Heavy and light chain replacements in an antibody Fv against the CutA protein of Planctomycetaceae

Target, divalent-cation tolerance protein CutA (possibly one domain of the full sequence): MSAAVVYVTMPSSEQAESLAQIVVTERLAACANIVPQIKSVYRWEEEVQTADECLVYFKTSQDRVQGLIARVQELHEYEVPCITSWPITKILPEYFSWIQDSTSSP

Starting antibody Fv, heavy and light variable domains: VH: QVQLVESGPALVKPTQTLTLTCSFSGFPLTANTPSVSWIRQPPGKALEWLALIKRSGVKNYSSSLKTRLTISKDTSKSQVVLTMTNMDPVDTATYYCARRIGGIHSSEFGLGLWGRGTLVTVSS VL: QPVLTQPPSASGTPGQRVTISCSGSSSNVLISKVSWYQQVPGTAPKLLIYGDNKRASGVPDRFSGSKSATSASLAISGLQSEDEADYYCAALALSLTLQLVFGGGTKLTVL

Predicted starting complex, target first:
């Protein structure tokens, strides 16, 4: 069993904070780190566009990743939100135990 | 002409299931089509949002009606379908479908294209 | 239960400026940008404003929108008799679900 990061961009810090509160409360993630302002540069309809966004890093157990992605999709106002995941290859053992405890049913 | 057309029964009896279809006319429903919502309006009353289905297929429902609603889409038929169970006379309303304005990362939500609506009467 | 509150009615005379307010019952109701719709009786709603303050295609520049943390406003300057209609605000609300919420609507009368 490994831990994972789920990386999400949000339209505002207010929505990011609301999403994080729901997801952590539901034990889909152990915690969320919120970066309140990022610049996003992307191509849409043959043009390069820029937006101000907010970034969220969720830390969770690998077996929660699919449920977390699905839940973020439900709570996200974008048509196709940026949601990506990657495994944590090295982690402090006590932090890993805490992630597992925080994402387990009580 | 590009338009959305609602269709379904004009009269439904209490407890029956309502099925409404939103058909895309003059352009197809594709995998790239922005979210489509269903909205109803009882005679003389305010608009009430019911459900949406996003471009990705993700669905959201009105929390008060969630157990009665199912939304789906079928790109081969260019249709979005709403099913509402256990109909009651208070559900008498004009039902609209509407499509969001475009943009996959847009926080500028707006329903830019509306059907003309279809009146559904729930009566014995 | 997220709620957007609008005054039930508004009125003005031709040439005046009229504002219609839209306020949320809690901070999570106006978390998204606001859109505004015009509905002439017997017709489907029409998008006027999206993104708080952007006019939809074909909407005259006498219609404008604004938003603060807890409320949004639609302003109509140079009021005309054709502006007589019902007006609705809408926004996404996030609690345990994501929902689109409409205000109760405002009937605008042009005197």
């Amino acid at each position: 069993m490994s831990a994972a990061v789920v990386y999400v961009t949000m339209p505002s810090s207010e929505q990011a904070e609301s999403l994080a509160q729901i997801v952590v409360t539901e034990r889909l993630a152990a915690c969320a780190n919120i970066v309140p302002q990022i610049k996003s540069v992307y191509r849409w309809e043959e043009e390069v566009q820029t937006a101000d966004e907010c970034l969220v890093y969720f830390k969770t157990s690998q077996d929660r990743v699919q449920g977390l992605i699905a839940r973020v999709q439900e709570l996200h106002e974008y048509e196709v939100p940026c949601i990506t995941s990657w495994p944590i290859t090295k982690i402090l053992p006590e932090y890993f135990s805490w992630i597992q405890d925080s994402t387990s049913s009580p | 002409q590009v338009q959305l057309v609602e269709s379904g029964p004009a009269l439904v009896k209490p407890t029956q299931t309502l099925t409404l279809t939103c058909s895309f006319s003059g352009f197809p429903l594709t995998a790239n089509t922005p979210s489509v919502s269903w909205i109803r309006q009882p005679p003389g009353k305010a608009l009430e949002w019911l459900a949406l289905i996003k471009r990705s297929g993700v669905k959201n429902y009105s929390s008060s009606l969630k157990t009665r609603l199912t939304i789906s889409k079928d790109t081969s038929k260019s249709q979005v379908v709403l099913t509402m169970t256990n109909m009651d006379p208070v559900d008498t309303a004009t039902y609209y479908c509407a499509r969001r304005i475009g943009g996959i990362h847009s926080s500028e939500f707006g329903l830019g294209l509306w059907g003309r609506g279809t009146l559904v009467t729930v009566s014995s | 239960q997220p709620v957007l509150t609008q005054p039930p009615s508004a009125s003005g005379t031709p040439g005046q400026r009229v504002t219609i307010s839209c306020s949320g019952s809690s901070s999570n109701v106006l978390i998204s940008k606001v859109s505004w719709y015009q509905q002439v009786p017997g017709t489907a709603p029409k998008l006027l404003i999206y993104g708080d303050n952007k006019r939809a295609s074909g909407v005259p520049d006498r219609f404008s929108g604004s938003k603060s943390a807890t409320s949004a406003s639609l302003a109509i300057s140079g009021l005309q008799s054709e502006d007589e209609a019902d007006y609705y605000c809408a926004a996404l609300a996030l609690s345990l679900t994501l929902q689109l919420v409409f205000g109760g609507g405002t009937k605008l009368t042009v005197l």

Antibody residues are numbered sequentially along each chain and always carry the word heavy or light. The site on CutA combines two helical stretches (E14 to E26, and R71 to L75), strand residues including Y42, W44 and E53, and the loop from H76 to V80. In the starting model, the heavy chain covers the strands and loop. Heavy R100 forms a salt bridge with target E79, heavy S35 hydrogen-bonds to the same glutamate, and heavy I104 and H105 sit against W44, Y42, Y78 and V80. The light chain leans on the helices, chiefly through L94 on S18, I22 and L75. Every structure here is a computed model, and every comparison of binding is a prediction from such models, not a laboratory measurement.

The starting design serves as the first reference. Each candidate is compared with the reference of the moment and replaces it only if it is predicted to bind more tightly.

1. The first candidate carries heavy P34T in CDR-H1, heavy S56E in CDR-H2 and light L94P in CDR-L3. In the reference, heavy P34 only grazes target E79, heavy S56 lies at the margin of Q73 and E79, and light L94 packs against S18, I22 and L75. The candidate is predicted to bind more weakly, so the reference stays. Heavy T34 now packs on E79, but heavy E56 brings a negative charge close to that same acid, and light P94 has no lasting contact with the target. Light L98 also loses its packing on L75. Like charges at E79 and a lost greasy contact on the helices probably both contribute, though the three replacements are not separated.

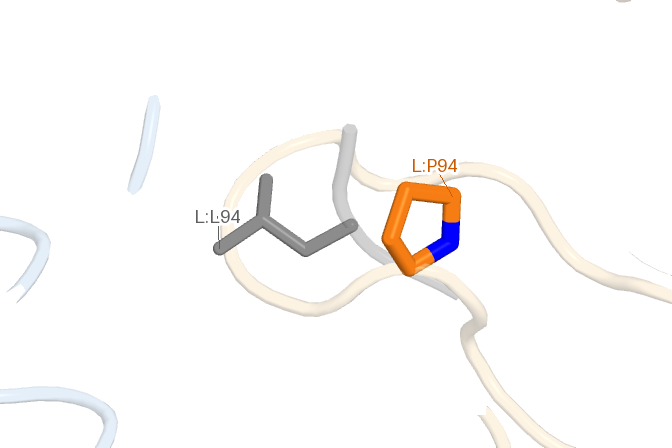
Close-up of light L94P, old side chain gray and new one orange, with the old binder laid onto the new pose and no target residue close enough to be drawn. Only one of the repeated predictions is pictured each time, with dashes for its possible hydrogen bonds; some don't hold up in repeat predictions, and the text doesn't count them.

2. Next come two neighbors in CDR-H3, heavy I104L and heavy H105I. Heavy I104 packs on target W44 and V80 and pairs backbone to backbone with E79; heavy H105 packs on Y42 and Y78, and its side chain hydrogen-bonds to the backbone of V80. The candidate is predicted to bind about as well as the reference, which is kept. Heavy L104 reproduces every contact of the isoleucine. Heavy I105 still packs on Y42 and Y78, and its backbone now hydrogen-bonds to Y78. The likely reason is that one hydrophobic side chain stands in for another at 104, while 105 trades a polar contact for a different one.

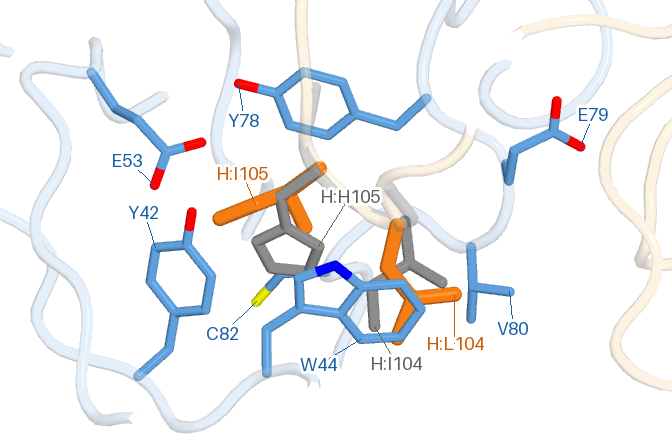
Close-up of heavy I104L and heavy H105I, with target residues including Y42, W44, Y78, E79 and V80.

3. This candidate combines heavy P34Y with heavy N60R. Heavy P34 has only its marginal touch on E79, while the side chain of heavy N60, in CDR-H2, hydrogen-bonds to the backbone of target E74. The candidate is predicted to bind far more weakly, and the reference stands. The model does not place either new side chain reliably, so there are no new contacts to interpret. Both replacements are much bulkier than what they replace, and crowding is a reasonable guess, but nothing shows which of them does the harm.

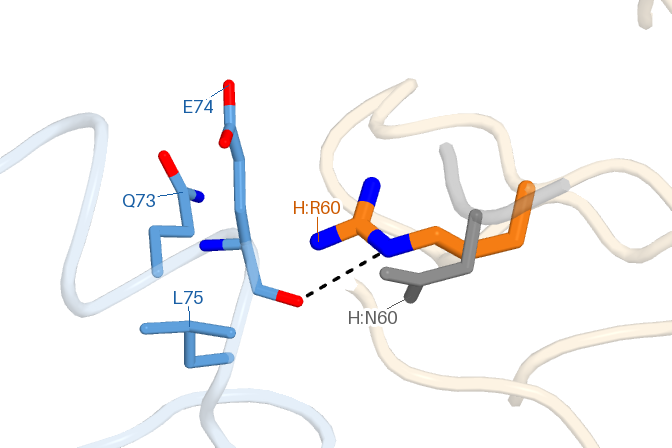
Close-up of heavy N60R, with target residues Q73, E74 and L75.

4. Heavy P34R is paired here with heavy V58H in CDR-H2. Heavy P34 starts from the same slight contact with E79, and heavy V58 packs on target Q73. Predicted binding is essentially unchanged, and the reference is retained. Heavy R34 forms a salt bridge with target E45, and heavy H58 packs on both Q73 and E74. Around them, heavy K54 exchanges its hydrogen bond to the backbone of Q73 for one to the backbone of Y78. The new charge pair may simply be offset by such rearrangements.

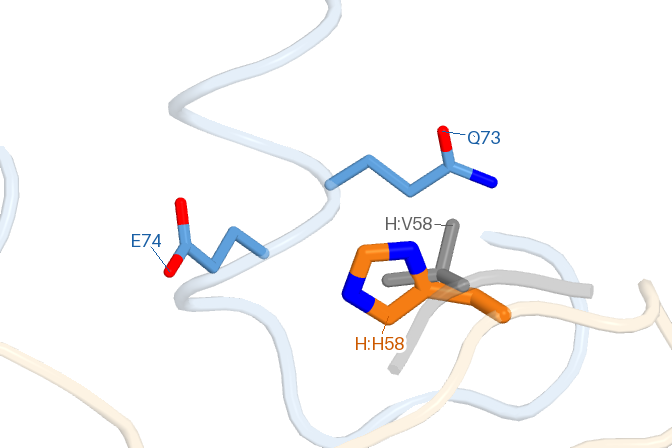
Close-up of heavy V58H, with target residues Q73 and E74.

5. Three replacements arrive together: heavy R100I in CDR-H3, and light L92F and light L96P in CDR-L3. Heavy R100 holds target E79 through a salt bridge and hydrogen-bonds to the backbone of E77. Light L92 packs on E77, and light L96 hydrogen-bonds to R71 through its own backbone. This candidate is predicted to do neither better nor worse than the reference, which remains. Heavy I100 has no stable contact, light F92 still packs on E77, and light P96 loses the hydrogen bond. Heavy R55, however, now forms a salt bridge with E79, which may make up for the arginine lost at 100.

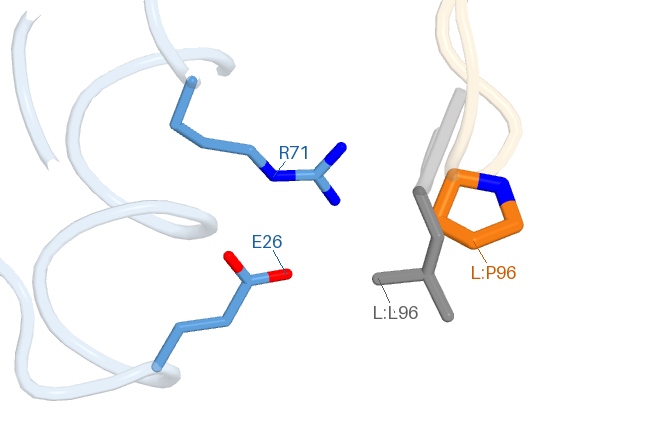
Close-up of light L96P, with target residues E26 and R71.

6. The next candidate changes three CDR-H3 residues: heavy H105I, heavy S106R and heavy E108S. Heavy H105 has the contacts described above, heavy S106 skims E77 and Y78, and heavy E108 sits at the edge of E77. This candidate is predicted to bind more tightly and becomes the new reference, with all three replacements carried forward. Heavy I105 packs on Y42 and W44. Heavy R106 packs on Y42, E53 and Y78 and forms a salt bridge with E53. Heavy S108 remains marginal, while the backbone of heavy F109 gains a hydrogen bond to E77. A positive charge facing E53, and one fewer negative charge near E77, offer a plausible explanation, but their shares cannot be divided.

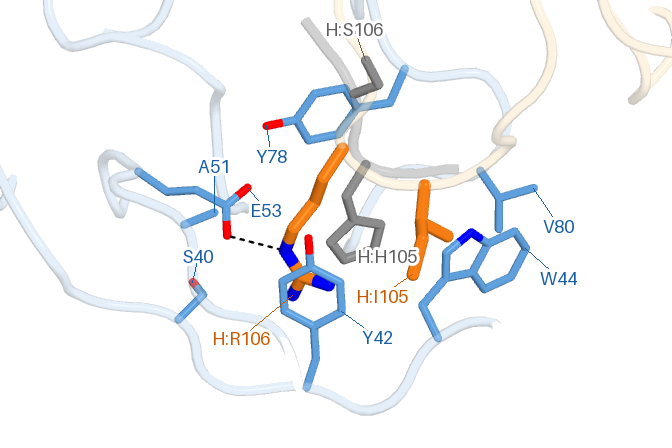
Close-up of heavy S106R and heavy H105I, with target residues including Y42, W44, E53, Y78 and V80.

7. Heavy P34H, light L94F and light L96W are now tried on the new reference. Heavy P34 still only brushes E79, light L94 packs on S18, L19, I22 and L75, and light L96 uses its backbone to hydrogen-bond to R71. The prediction is a draw, so the reference does not change. Heavy H34 is as marginal as the proline. Light F94 shifts its packing to Q15, whereas light W96 packs on I22, T25 and E26 and keeps the backbone hydrogen bond. The tryptophan's added surface may compensate for what residue 94 gives up.

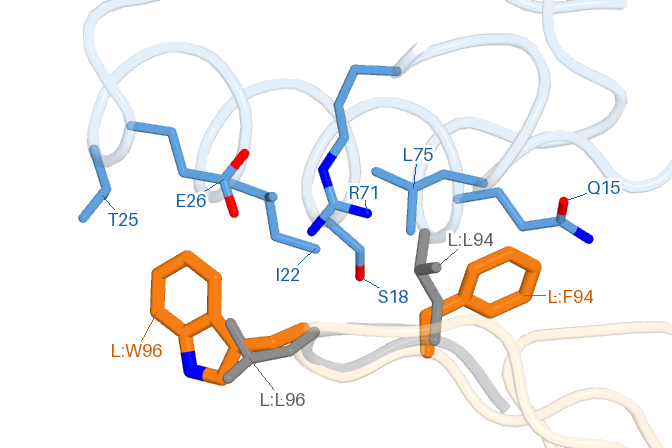
Close-up of light L94F and light L96W, with target residues including Q15, S18, I22, E26, R71 and L75.

8. Heavy I104L returns, this time with light L30V in CDR-L1. Heavy I104 packs on W44, E79 and V80 and pairs through its backbone with V80; light L30 has no steady contact. No real difference in binding is predicted, and neither replacement is adopted. Heavy L104 keeps W44 and E79 but not the packing on V80, and its backbone pairs with both E79 and V80. Light V30 packs on target E14. These are small exchanges between similar hydrophobic residues, which fits the flat result.

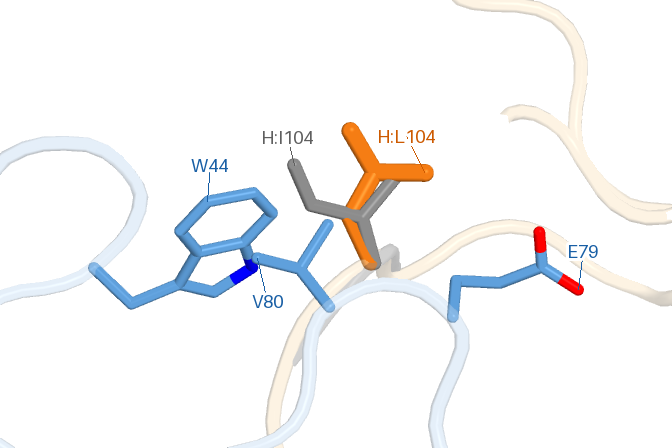
Close-up of heavy I104L, with target residues W44, E79 and V80.

9. Here heavy K54N in CDR-H2 joins heavy R100F and light L96I. The side chain of heavy K54 hydrogen-bonds to the backbones of Q73 and H76 and packs on E79. Heavy R100 has its salt bridge with E79, and light L96 its backbone hydrogen bond to R71. The candidate is predicted to bind more weakly, leaving the reference in place. Heavy N54 and heavy F100 now merely skirt E79, while light I96 preserves the bond to R71. Heavy N60 also loses its hydrogen bond to the backbone of E74. Removing two positive side chains from the neighborhood of E79 is the likeliest cause.

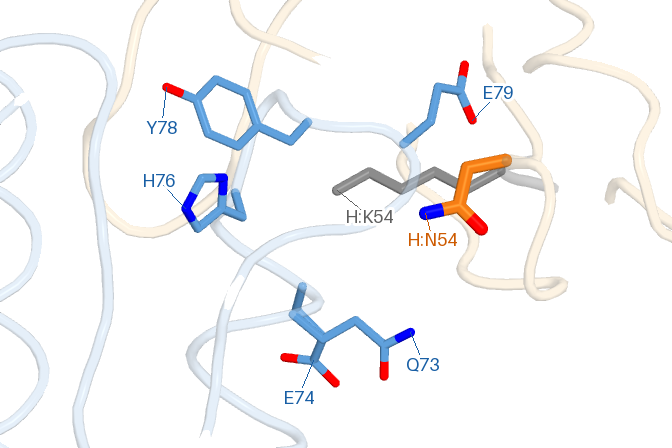
Close-up of heavy K54N, with target residues Q73, E74, H76, Y78 and E79.

10. Heavy R100F is tried again, now beside heavy S56D and heavy S108K. Heavy R100 makes its usual salt bridge, heavy S56 lies at the fringe of Q73, and heavy S108 at the fringe of E77. Weaker binding is predicted once more, and the reference holds. Heavy D56 does gain a hydrogen bond to Q73, but heavy F100 has only a glancing contact with E79 and heavy K108 has none that lasts. The backbone of heavy F109 also lets go of E77. An aromatic ring cannot replace arginine's charge opposite E79, which probably matters here, although the other two changes may contribute.

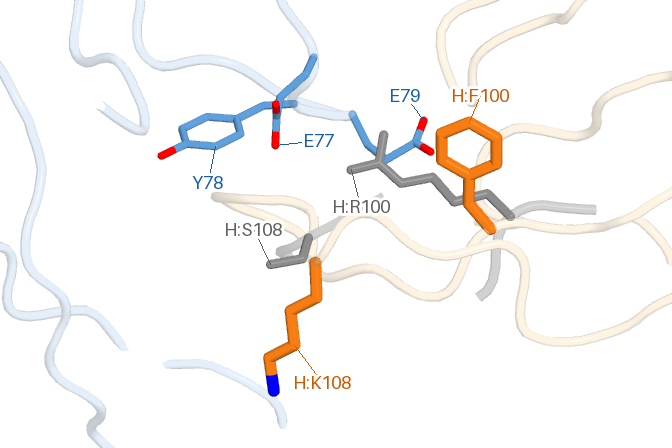
Close-up of heavy R100F and heavy S108K, with target residues E77, Y78 and E79.

11. Heavy T33Y in CDR-H1 and light D52N in CDR-L2 both fall at positions without steady contact with CutA. The candidate is predicted to bind more tightly, so both replacements enter the reference. Neither heavy Y33 nor light N52 gains a lasting contact, and the contacts therefore do not explain the improvement.

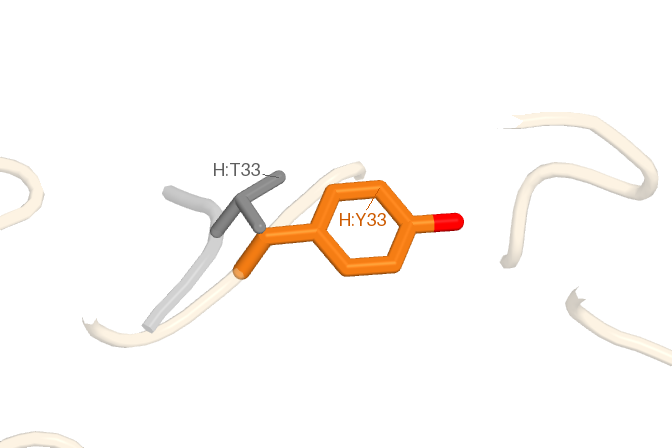
Close-up of heavy T33Y, with no target residue close enough to be drawn.

12. Heavy I104L and light L30V come back together, now with light K33S in CDR-L1. Heavy I104 packs on W44, E79 and V80, while light L30 and light K33 have no steady contact. Tighter binding is predicted, and all three replacements are carried forward. Heavy L104 keeps W44, E79 and the backbone pairing with V80. Light V30 packs on E14 and S18, light S33 hydrogen-bonds to E77, and neighboring light S32 hydrogen-bonds to Q15. Because the first two replacements made no difference earlier, the short, polar serine at 33 is the natural suspect, though the reference had also changed in the meantime.

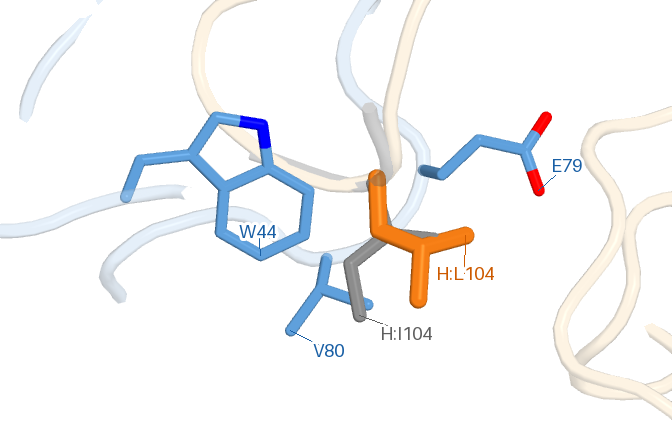
Close-up of heavy I104L, with target residues W44, E79 and V80.

13. Heavy S35R in CDR-H1 is combined with heavy L104I and heavy S107Y in CDR-H3. Heavy S35 hydrogen-bonds to E79 through both backbone and side chain, heavy L104 packs on W44 and E79, and heavy S107 is marginal to E77 and Y78. The candidate is predicted to bind far more weakly, and the reference is unchanged. Heavy R35 keeps the backbone bond to E79 but sends its side chain to the backbone of E77. Heavy I104 scarcely meets W44, and heavy Y107 adds nothing firm. The large arginine may disturb a tightly packed spot, since isoleucine at 104 was tolerated before, but the three are not tested apart.

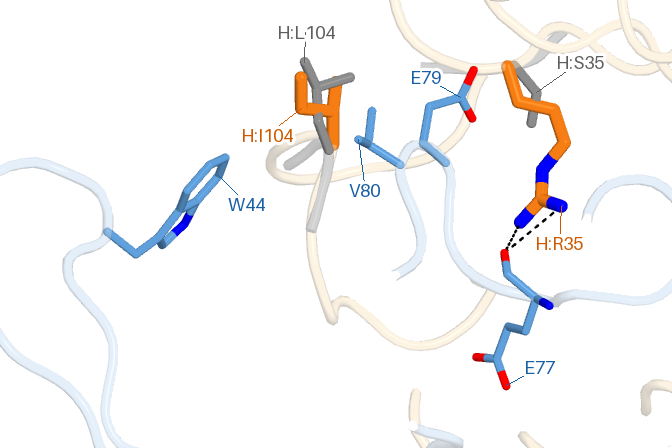
Close-up of heavy L104I and heavy S35R, with target residues W44, E77, E79 and V80.

14. Heavy P28S in CDR-H1 and light N53D in CDR-L2 again involve residues with no steady contact. Predicted binding stays level with the reference, and neither replacement is kept. The new serine and aspartate do not reach the target either, which is consistent with the lack of effect.

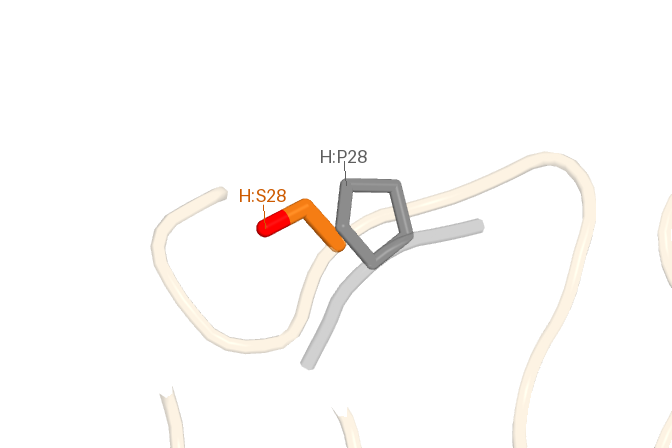
Close-up of heavy P28S, with no target residue close enough to be drawn.

The best design overall is therefore the reference reached with heavy I104L, light L30V and light K33S, which also carries heavy T33Y, H105I, S106R and E108S and light D52N. It is predicted to bind far more tightly than the starting design; whether it binds in reality is unknown.

Final antibody Fv, heavy and light variable domains: VH: QVQLVESGPALVKPTQTLTLTCSFSGFPLTANYPSVSWIRQPPGKALEWLALIKRSGVKNYSSSLKTRLTISKDTSKSQVVLTMTNMDPVDTATYYCARRIGGLIRSSFGLGLWGRGTLVTVSS VL: QPVLTQPPSASGTPGQRVTISCSGSSSNVVISSVSWYQQVPGTAPKLLIYGNNKRASGVPDRFSGSKSATSASLAISGLQSEDEADYYCAALALSLTLQLVFGGGTKLTVL

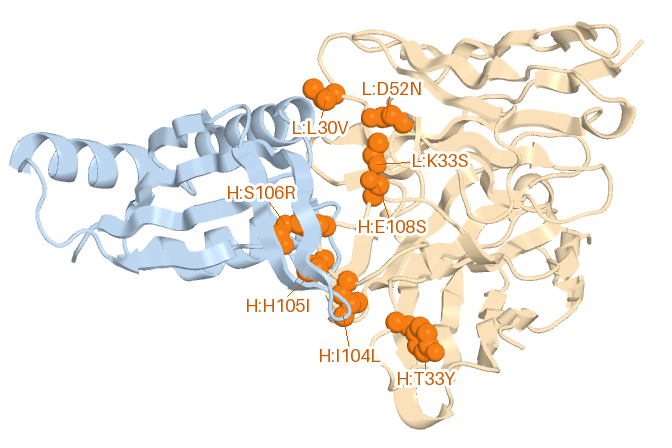
The whole final complex, with the target pale blue, the binder pale orange and the side chains that differ from the start shown as orange spheres.

What the predictions favor follows from the target's surface, where acids (E53, E77, E79) lie beside aromatic and greasy residues (Y42, W44, V80). Opposite E79, heavy 100 is best served by arginine: phenylalanine appears only in weaker candidates, and isoleucine held level only when heavy R55 formed a salt bridge instead. Heavy 54 favors lysine, and heavy 106 favors arginine facing E53. Acids at heavy 56 are best avoided, since both glutamate and aspartate came with weaker predictions, though never alone.

Heavy 104 and 105 suit medium-sized hydrophobic side chains against W44 and Y42. Heavy 35 and 60 look best as serine and asparagine, small polar residues that hydrogen-bond to E79 and to the backbone of E74; arginine at either accompanied a large predicted loss.

On the helical side, light 94 wants a hydrophobic side chain: phenylalanine was tolerated, while proline lost the contact. Light 96 is more forgiving, because its hydrogen bond to R71 comes from the backbone. Light 33 appears to favor a short polar residue near E77. The benefit seen with heavy Y33 and light N52 is worth keeping, but it has no explanation in the contacts and should not be turned into a rule.